# Editing a nanobody against a pyrophosphokinase

Our starting design was a nanobody modelled against 2-amino-4-hydroxy-6-hydroxymethyldihydropteridine pyrophosphokinase from Bacteroidia. Every structure and binding effect here is a prediction and may be mistaken.

Target: MARALVLLGGNEAKTRRLIELAVEKIDLEIGNIVRRSSLYESAPWGFESDSNFLNCVIEVYIENIEPQSLLNKVLGIEKELGRKRQAAGGYLSRPIDIDILFIDNMVIETEKLRLPHPRLHLRRFTLLPLNEYWSDWYHPVLGKTLSELLNECEDRGFVQRLA

Starting nanobody: QVQLQESGGGLVQAGGSLRLSCAASGTISSMYAIGWYRQAPGKERELVAGIFGDGSIKYADSVKSRFTISRDNAKNTVYLQMNSLKPEDTAVYYCAAQLPRRNWGPYWGQGTQVTVSS

Predicted starting complex, target first:
Amino acid sequence: MARALVLLGGNEAKTRRLIELAVEKIDLEIGNIVRRSSLYESAPWGFESDSNFLNCVIEVYIENIEPQSLLNKVLGIEKELGRKRQAAGGYLSRPIDIDILFIDNMVIETEKLRLPHPRLHLRRFTLLPLNEYWSDWYHPVLGKTLSELLNECEDRGFVQRLA
Amino acid sequence: QVQLQESGGGLVQAGGSLRLSCAASGTISSMYAIGWYRQAPGKERELVAGIFGDGSIKYADSVKSRFTISRDNAKNTVYLQMNSLKPEDTAVYYCAAQLPRRNWGPYWGQGTQVTVSS
Repeated sequence: MARALVLLGGNEAKTRRLIELAVEKIDLEIGNIVRRSSLYESAPWGFESDSNFLNCVIEVYIENIEPQSLLNKVLGIEKELGRKRQAAGGYLSRPIDIDILFIDNMVIETEKLRLPHPRLHLRRFTLLPLNEYWSDWYHPVLGKTLSELLNECEDRGFVQRLA
Repeated sequence: QVQLQESGGGLVQAGGSLRLSCAASGTISSMYAIGWYRQAPGKERELVAGIFGDGSIKYADSVKSRFTISRDNAKNTVYLQMNSLKPEDTAVYYCAAQLPRRNWGPYWGQGTQVTVSS
């Protein structure tokens, strides 16, 4: 039995509903969802549009974990919920993103999968929901708890917990 | 893993021109956006100009009509042509690239100094 921390989110009007659908599909197809953070709203950063993001973290217990298989299942759920609106000559919309942040204390660095997620410690929109229930969780590469990483984080962007 | 290398900065008199280049290690047409930020001493980094994956372009109001961003996909290079330079354009200019998945933020180059003397 392995413990995975997974980030769910997006920046579209239907993001709340899509998160609920993703949670249902993960519970049915991947493993038991044992814990779920609040939703957090955050401002765009970098080149992103004006739309705010919603994100939450879930903890999933998975029997007989195989990390590449988990990634493939997560990508399949994203595609299924992505609703093929083909952009005419441009970007496709990304109605939901599902990122694997941790699988226990595994360190994986392949072309297709990096664990822990290589940028999770750089963004408050990830660290705040992580600290709701998993503040004592150790990052096996950085050698620090998630609470220590939040205290060090230089991201000053707006992030607000929602009900 | 996106590596970005800027070049073309330097000292120029007010009213002059410079052209900045940014060589990227990844395919720039597949990125969500690529472009330029700048940071003057004591100030926050600010967007100067960006090209999005669909080819659309965005400029900061302060540089509109004076600066032109362009890209050469074959060379994986983005350019910033800066005309009618003013002393307030003095800053370190950073190339930045953003991948399409979630707002994890840009990857940054090392920066190139632009100094505009009056």

Numbering runs sequentially along each chain, without an antibody scheme.

The nanobody sat in two ways. Its Y32, A33, Y37, L47, F52, A96 and Q98 gathered around F47, on a target loop. Meanwhile its CDR3 reached further, setting R101 and R102 against acidic target residues and W104 against a largely hydrophobic patch. This was our first working design, the best so far, against which a mutant was compared.

## 1. R101Q and Y107L

This mutant was predicted to diminish binding. R101 had formed salt bridges with target E78 and D99, which neutral glutamine cannot make, and Y107 had rested on target R119. No reliable pose emerged, so the new contacts were unknown.

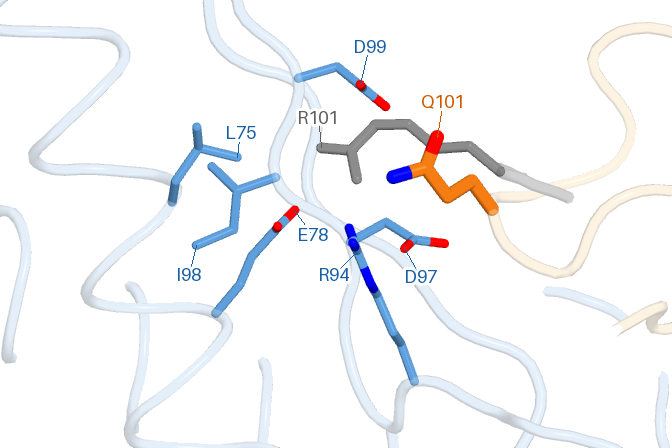
R101Q near target E78 and D99, with the old side chain gray, the new one orange and target residues blue. The close-ups each come from a single predicted structure, whose polar contacts are dashed; a bond that most other predictions lack is treated as absent in the text.

## 2. N103E and W104F

Predicted binding diminished sharply with this pair. N103 had touched target E48 and F53, while W104 lay against target L7, L120 and F125. The mutant could not be placed confidently, but adding negative charge near an acidic surface may have hurt.

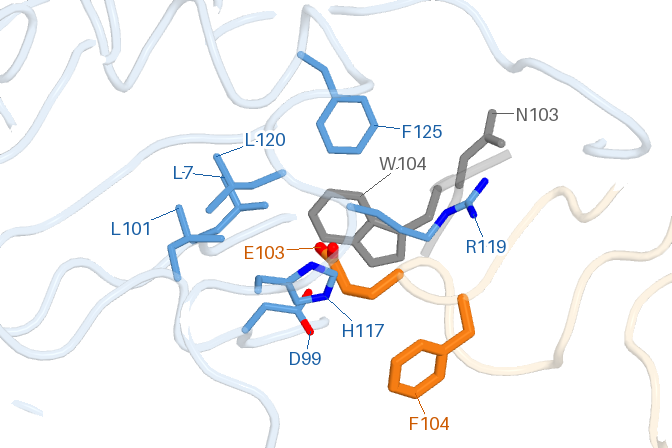
W104F and N103E laid onto the earlier pose, with target L7, D99 and F125.

## 3. I34F and F52Y

These edits were expected to diminish binding. Nanobody F52 had packed against target F47, and I34 had grazed it. Both replacements were larger, but without a trustworthy pose, crowding remained a guess.

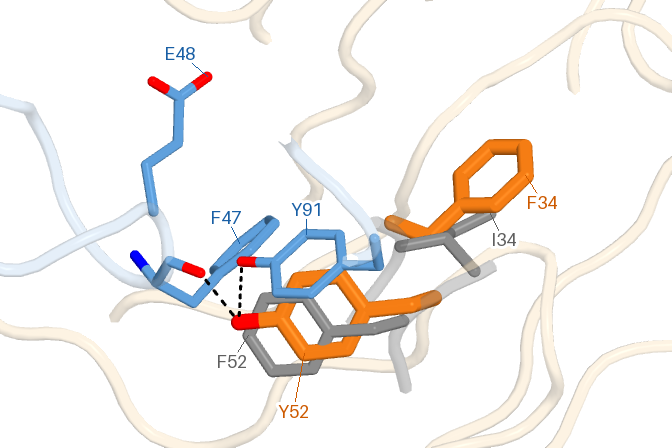
F52Y and I34F with target F47, E48 and Y91.

## 4. M31D, G35E and R101H

Together, these diminished predicted binding. No dependable pose formed. M31 had made no lasting contact and G35 only brushed target F47, but mostly uncharged histidine would poorly replace R101's salt bridges.

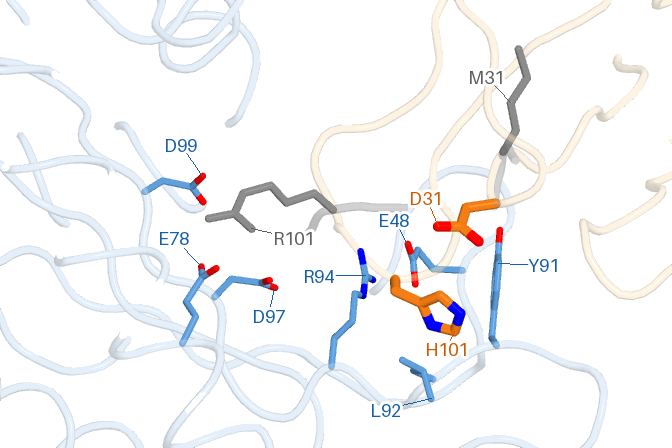
R101H and M31D laid onto the earlier pose, with target E78, Y91 and D99.

## 5. R102Y and G105L

Here the prediction was greatly diminished binding. R102 had paired with target D99 and hydrogen-bonded to target N55, while G105's backbone held target R119. The new pose was uncertain, though losing both a charge and a flexible glycine plausibly disrupted CDR3.

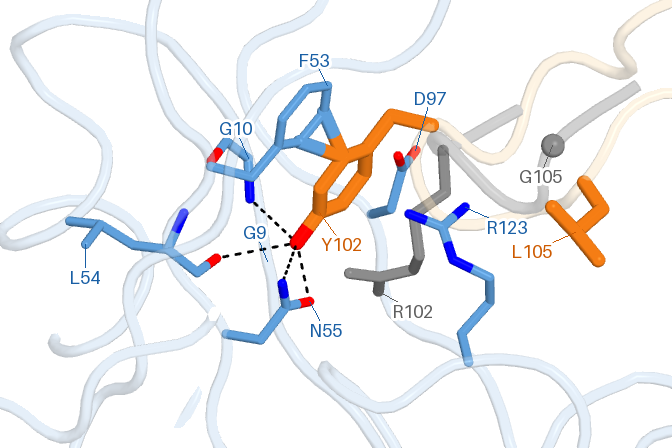
R102Y and G105L with target F53, N55, D97 and R123.

## 6. A96M and Y107W

Enlarging these two residues was predicted to diminish binding. A96 had sat against target F47 and Y107 against target R119. Perhaps room was limited, but there was no credible pose to check.

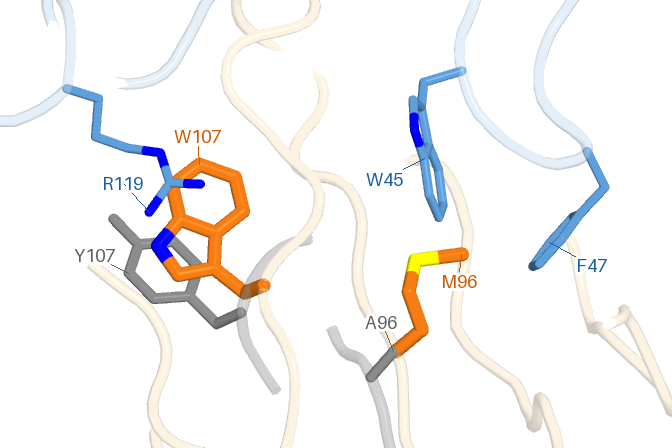
A96M and Y107W with target W45, F47 and R119.

## 7. M31S and D54E

Computed binding diminished for this mutant. Neither original residue had held the target steadily, and the new pose was unresolved, so contacts offered no explanation.

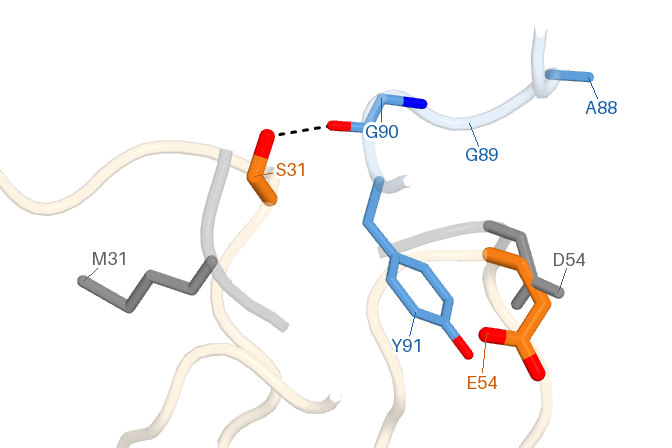
D54E and M31S with target A88, G89, G90 and Y91.

## 8. M31F and N103I

This pair was predicted to boost binding and became the working design. F31 just brushed target Y91. I103 traded asparagine's contacts with target E48 and F53 for H117, keeping the backbone hydrogen bond to target R123. The pose shifted, bringing nanobody Y37 and Q98 onto target W45, while Y32 and Q98 left target F47. A nonpolar residue at 103 probably suited this arrangement, though neither edit was tested alone.

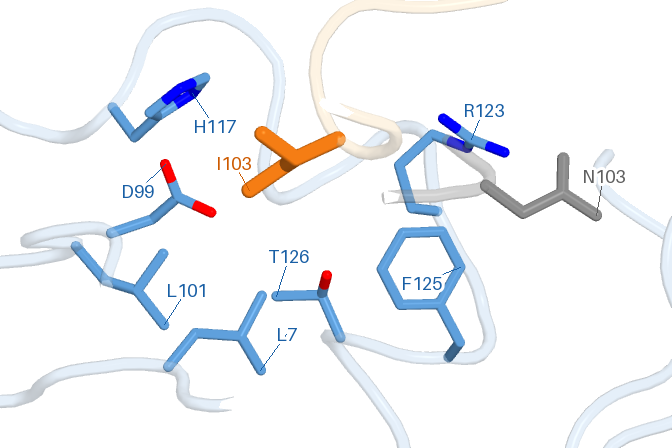
N103I, with the old binder laid onto the new pose, near target L7, H117 and F125.

## 9. S30R and W104E

Predicted binding got a boost, and both edits were carried forward. Position 30 lost its faint touch on target G89 and G90. W104, by then resting on target H117, P118 and R119, gave way to a glutamate whose backbone hydrogen-bonded to R119 and R123. Negative charge may suit those arginines, and nanobody R102 moved away from like-charged R123. However, E104 made no salt bridge, and nanobody R101 lost one with target D97.

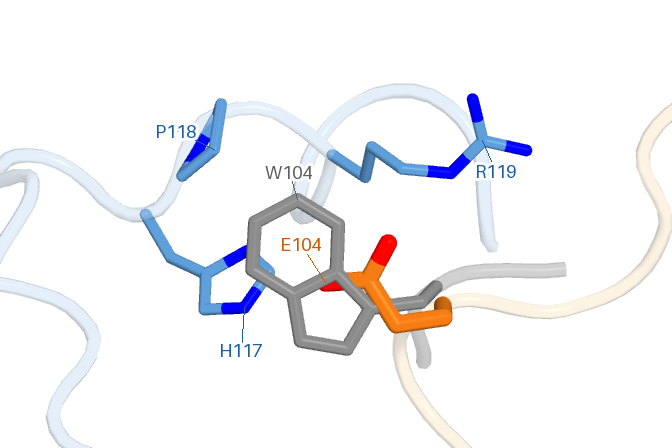
W104E with target H117, P118 and R119.

## 10. I34L, F52K and L99G

All three joined the working design, having been predicted to boost binding. Position 34 still only grazed target F47. Position 52 moved from F47 to target E48, where lysine offered a complementary charge, though only packing was seen. Glycine at 99 may have let CDR3 settle: nanobody P100 gained a backbone hydrogen bond to target R83, and Y32 reached target R94.

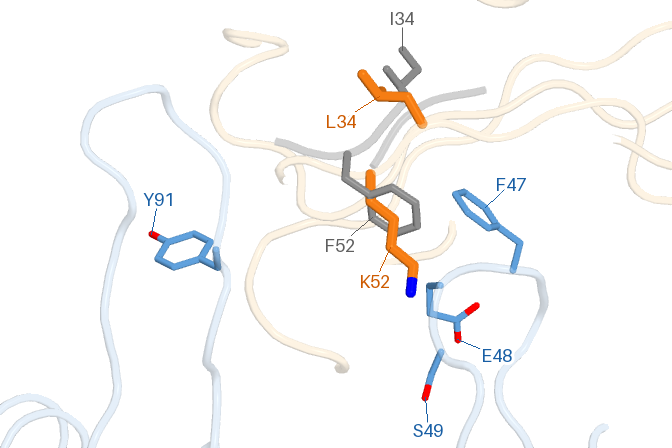
F52K and I34L with target F47, E48 and Y91.

## 11. L34Y and R102L

Binding was predicted to diminish with these edits. Position 34 kept its marginal contact. R102 had by now been hydrogen-bonding to target S42, N55 and the A43 backbone. Leucine packed on target G10 and F53 but could not supply those bonds, a likely cost.

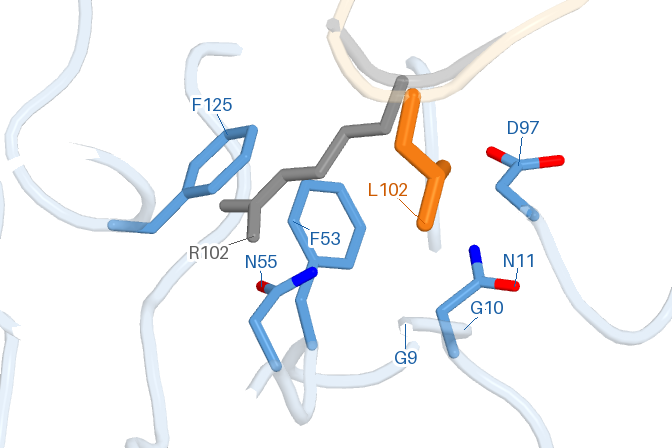
R102L with target G10, F53, N55 and D97.

## 12. Q98M and I103E

This mutant strongly diminished predicted binding. Q98 had hydrogen-bonded to target W45, and I103 had leaned on target H117. No pose was convincing, but the edits removed a polar group that had a partner and put a charge at a nonpolar contact.

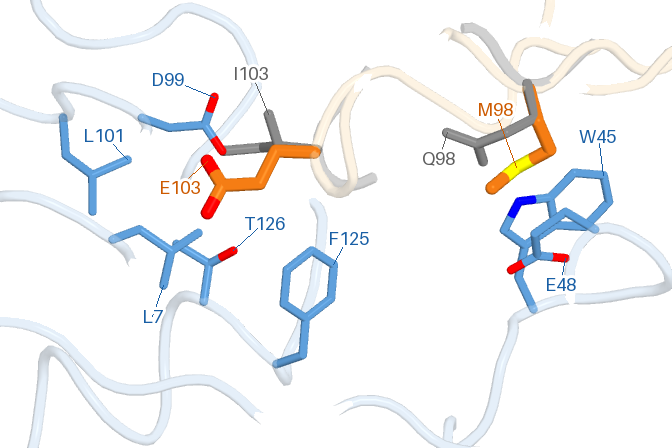
I103E and Q98M laid onto the earlier pose, with target L7, W45 and D99.

## 13. L34M, R102Y and Y107M

Diminished binding was the prediction for this trio. M34 remained peripheral. Y102 packed broadly on target P44, W45, F53 and F125 but lacked arginine's bonds to S42 and N55. M107 let go of target R119, and nanobody Y37, A96 and Q98 lost contacts with target W45. New salt bridges elsewhere apparently did not compensate.

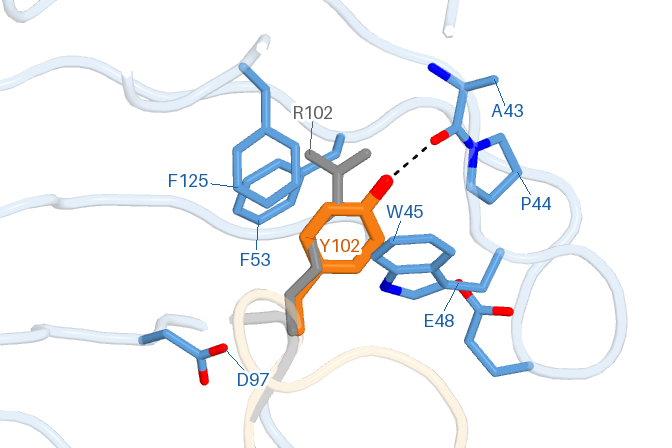
R102Y with target P44, W45, F53 and F125.

## 14. A33G, I51V and G99A

These edits, each one carbon's difference, were expected to diminish binding. A33 had packed on target F47 and E48, whereas glycine hardly reached F47. V51 stayed marginal, and nanobody A99 lost a faint contact with target R94. Nanobody Y37, K52 and Q98 also lost contacts, suggesting a looser grip on the target's W45–E48 loop.

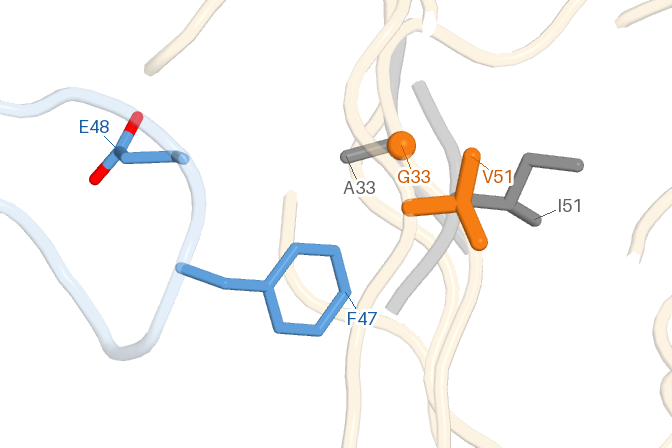
A33G and I51V with target F47 and E48.

## 15. G105V and Y107L

Modelled binding diminished steeply. V105 touched target L122 but gave up glycine's backbone hydrogen bond to target R123, and L107 lost tyrosine's contact with target R119. An aromatic ring can lie flat against arginine, which may explain why leucine substituted poorly.

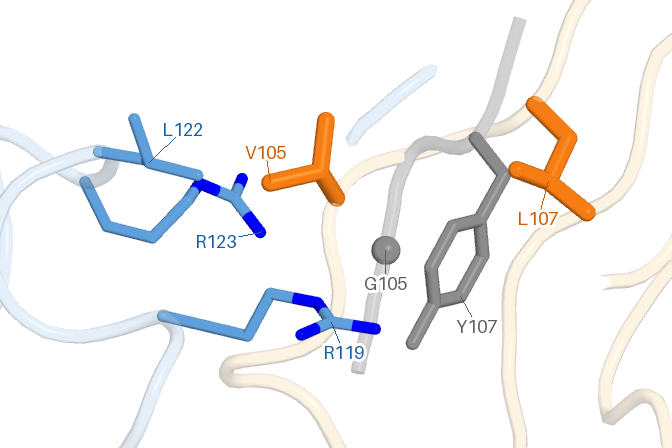
G105V and Y107L with target R119, L122 and R123.

## 16. P100E and I103L

Predicted binding was essentially unchanged, so the working design stood. E100 exchanged proline's contacts with target R83 and Y91 for a salt bridge to R85 and packing on L92. L103 kept target H117 and added L7, D99 and F125. More contacts brought no evident net gain.

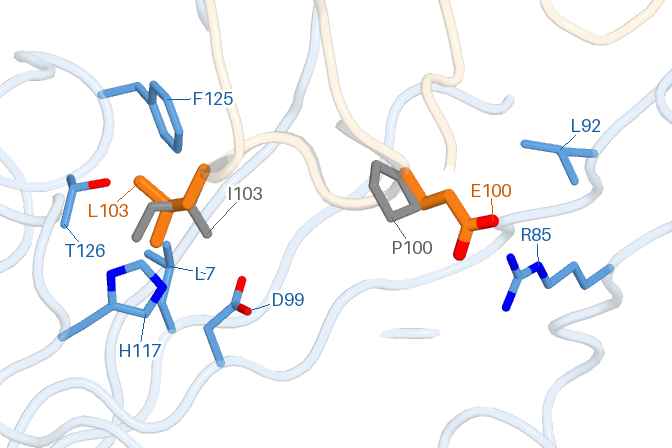
I103L and P100E with target L7, R85, H117 and F125.

## 17. K52F, I103E and E104F

This combination was predicted to diminish binding severely. K52 had rested on target E48, I103 on target H117, and E104 only lightly on target R119. The mutant had no reliable pose. As in mutants 2 and 12, glutamate at 103 accompanied a large drop, possibly because target D99 repelled it, though it was never tested alone.

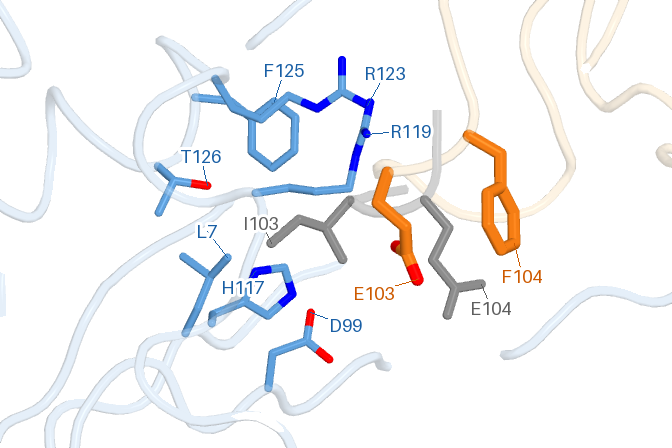
I103E and E104F with target D99, H117, R119 and F125.

## 18. P100E and G105D

The two acids diminished predicted binding. They formed salt bridges with target R85 and R94 respectively and kept the old backbone bonds, yet nanobody Y37, K52 and Q98 lost contacts along the W45–E48 loop. Since P100E had been tolerated alongside I103L, G105D was the likelier cause.

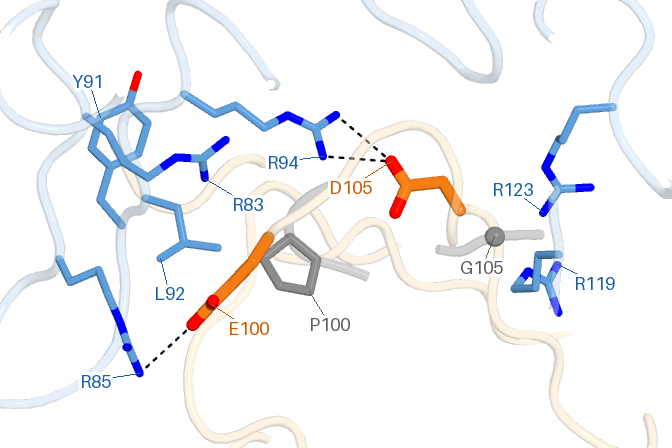
P100E and G105D with target R83, R85, R94 and R123.

## What this target wants

The best design was mutant 10, carrying S30R, M31F, I34L, F52K, L99G, N103I and W104E. It was predicted to bind far better than the start, with moderate confidence in its interface.

Final nanobody: QVQLQESGGGLVQAGGSLRLSCAASGTISRFYALGWYRQAPGKERELVAGIKGDGSIKYADSVKSRFTISRDNAKNTVYLQMNSLKPEDTAVYYCAAQGPRRIEGPYWGQGTQVTVSS

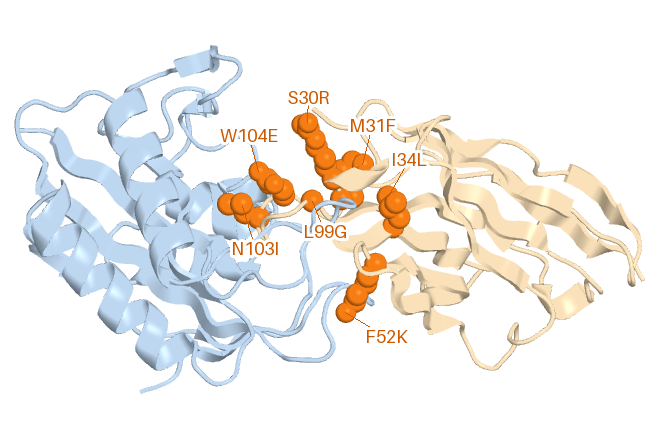
The final complex, with the target pale blue, the binder pale orange and changed side chains as orange spheres.

Edits always came in groups, so individual preferences are inferences. The predictions favor nanobody arginines at 101, for target E78 and D99, and at 102, for hydrogen bonds to target S42 and N55. They favor isoleucine or leucine at 103 against target H117, glycine at 105 and tyrosine at 107 against target R119. Position 104 did not need a large aromatic residue.

Around the target's W45–E48 loop, they favor small alanines at nanobody positions 33 and 96, hydrogen-bonding Y37 and Q98, and lysine at 52. They disfavor glutamate at 103, added bulk at 105, replacing either CDR3 arginine, and new salt bridges gained at the expense of the grip on that loop.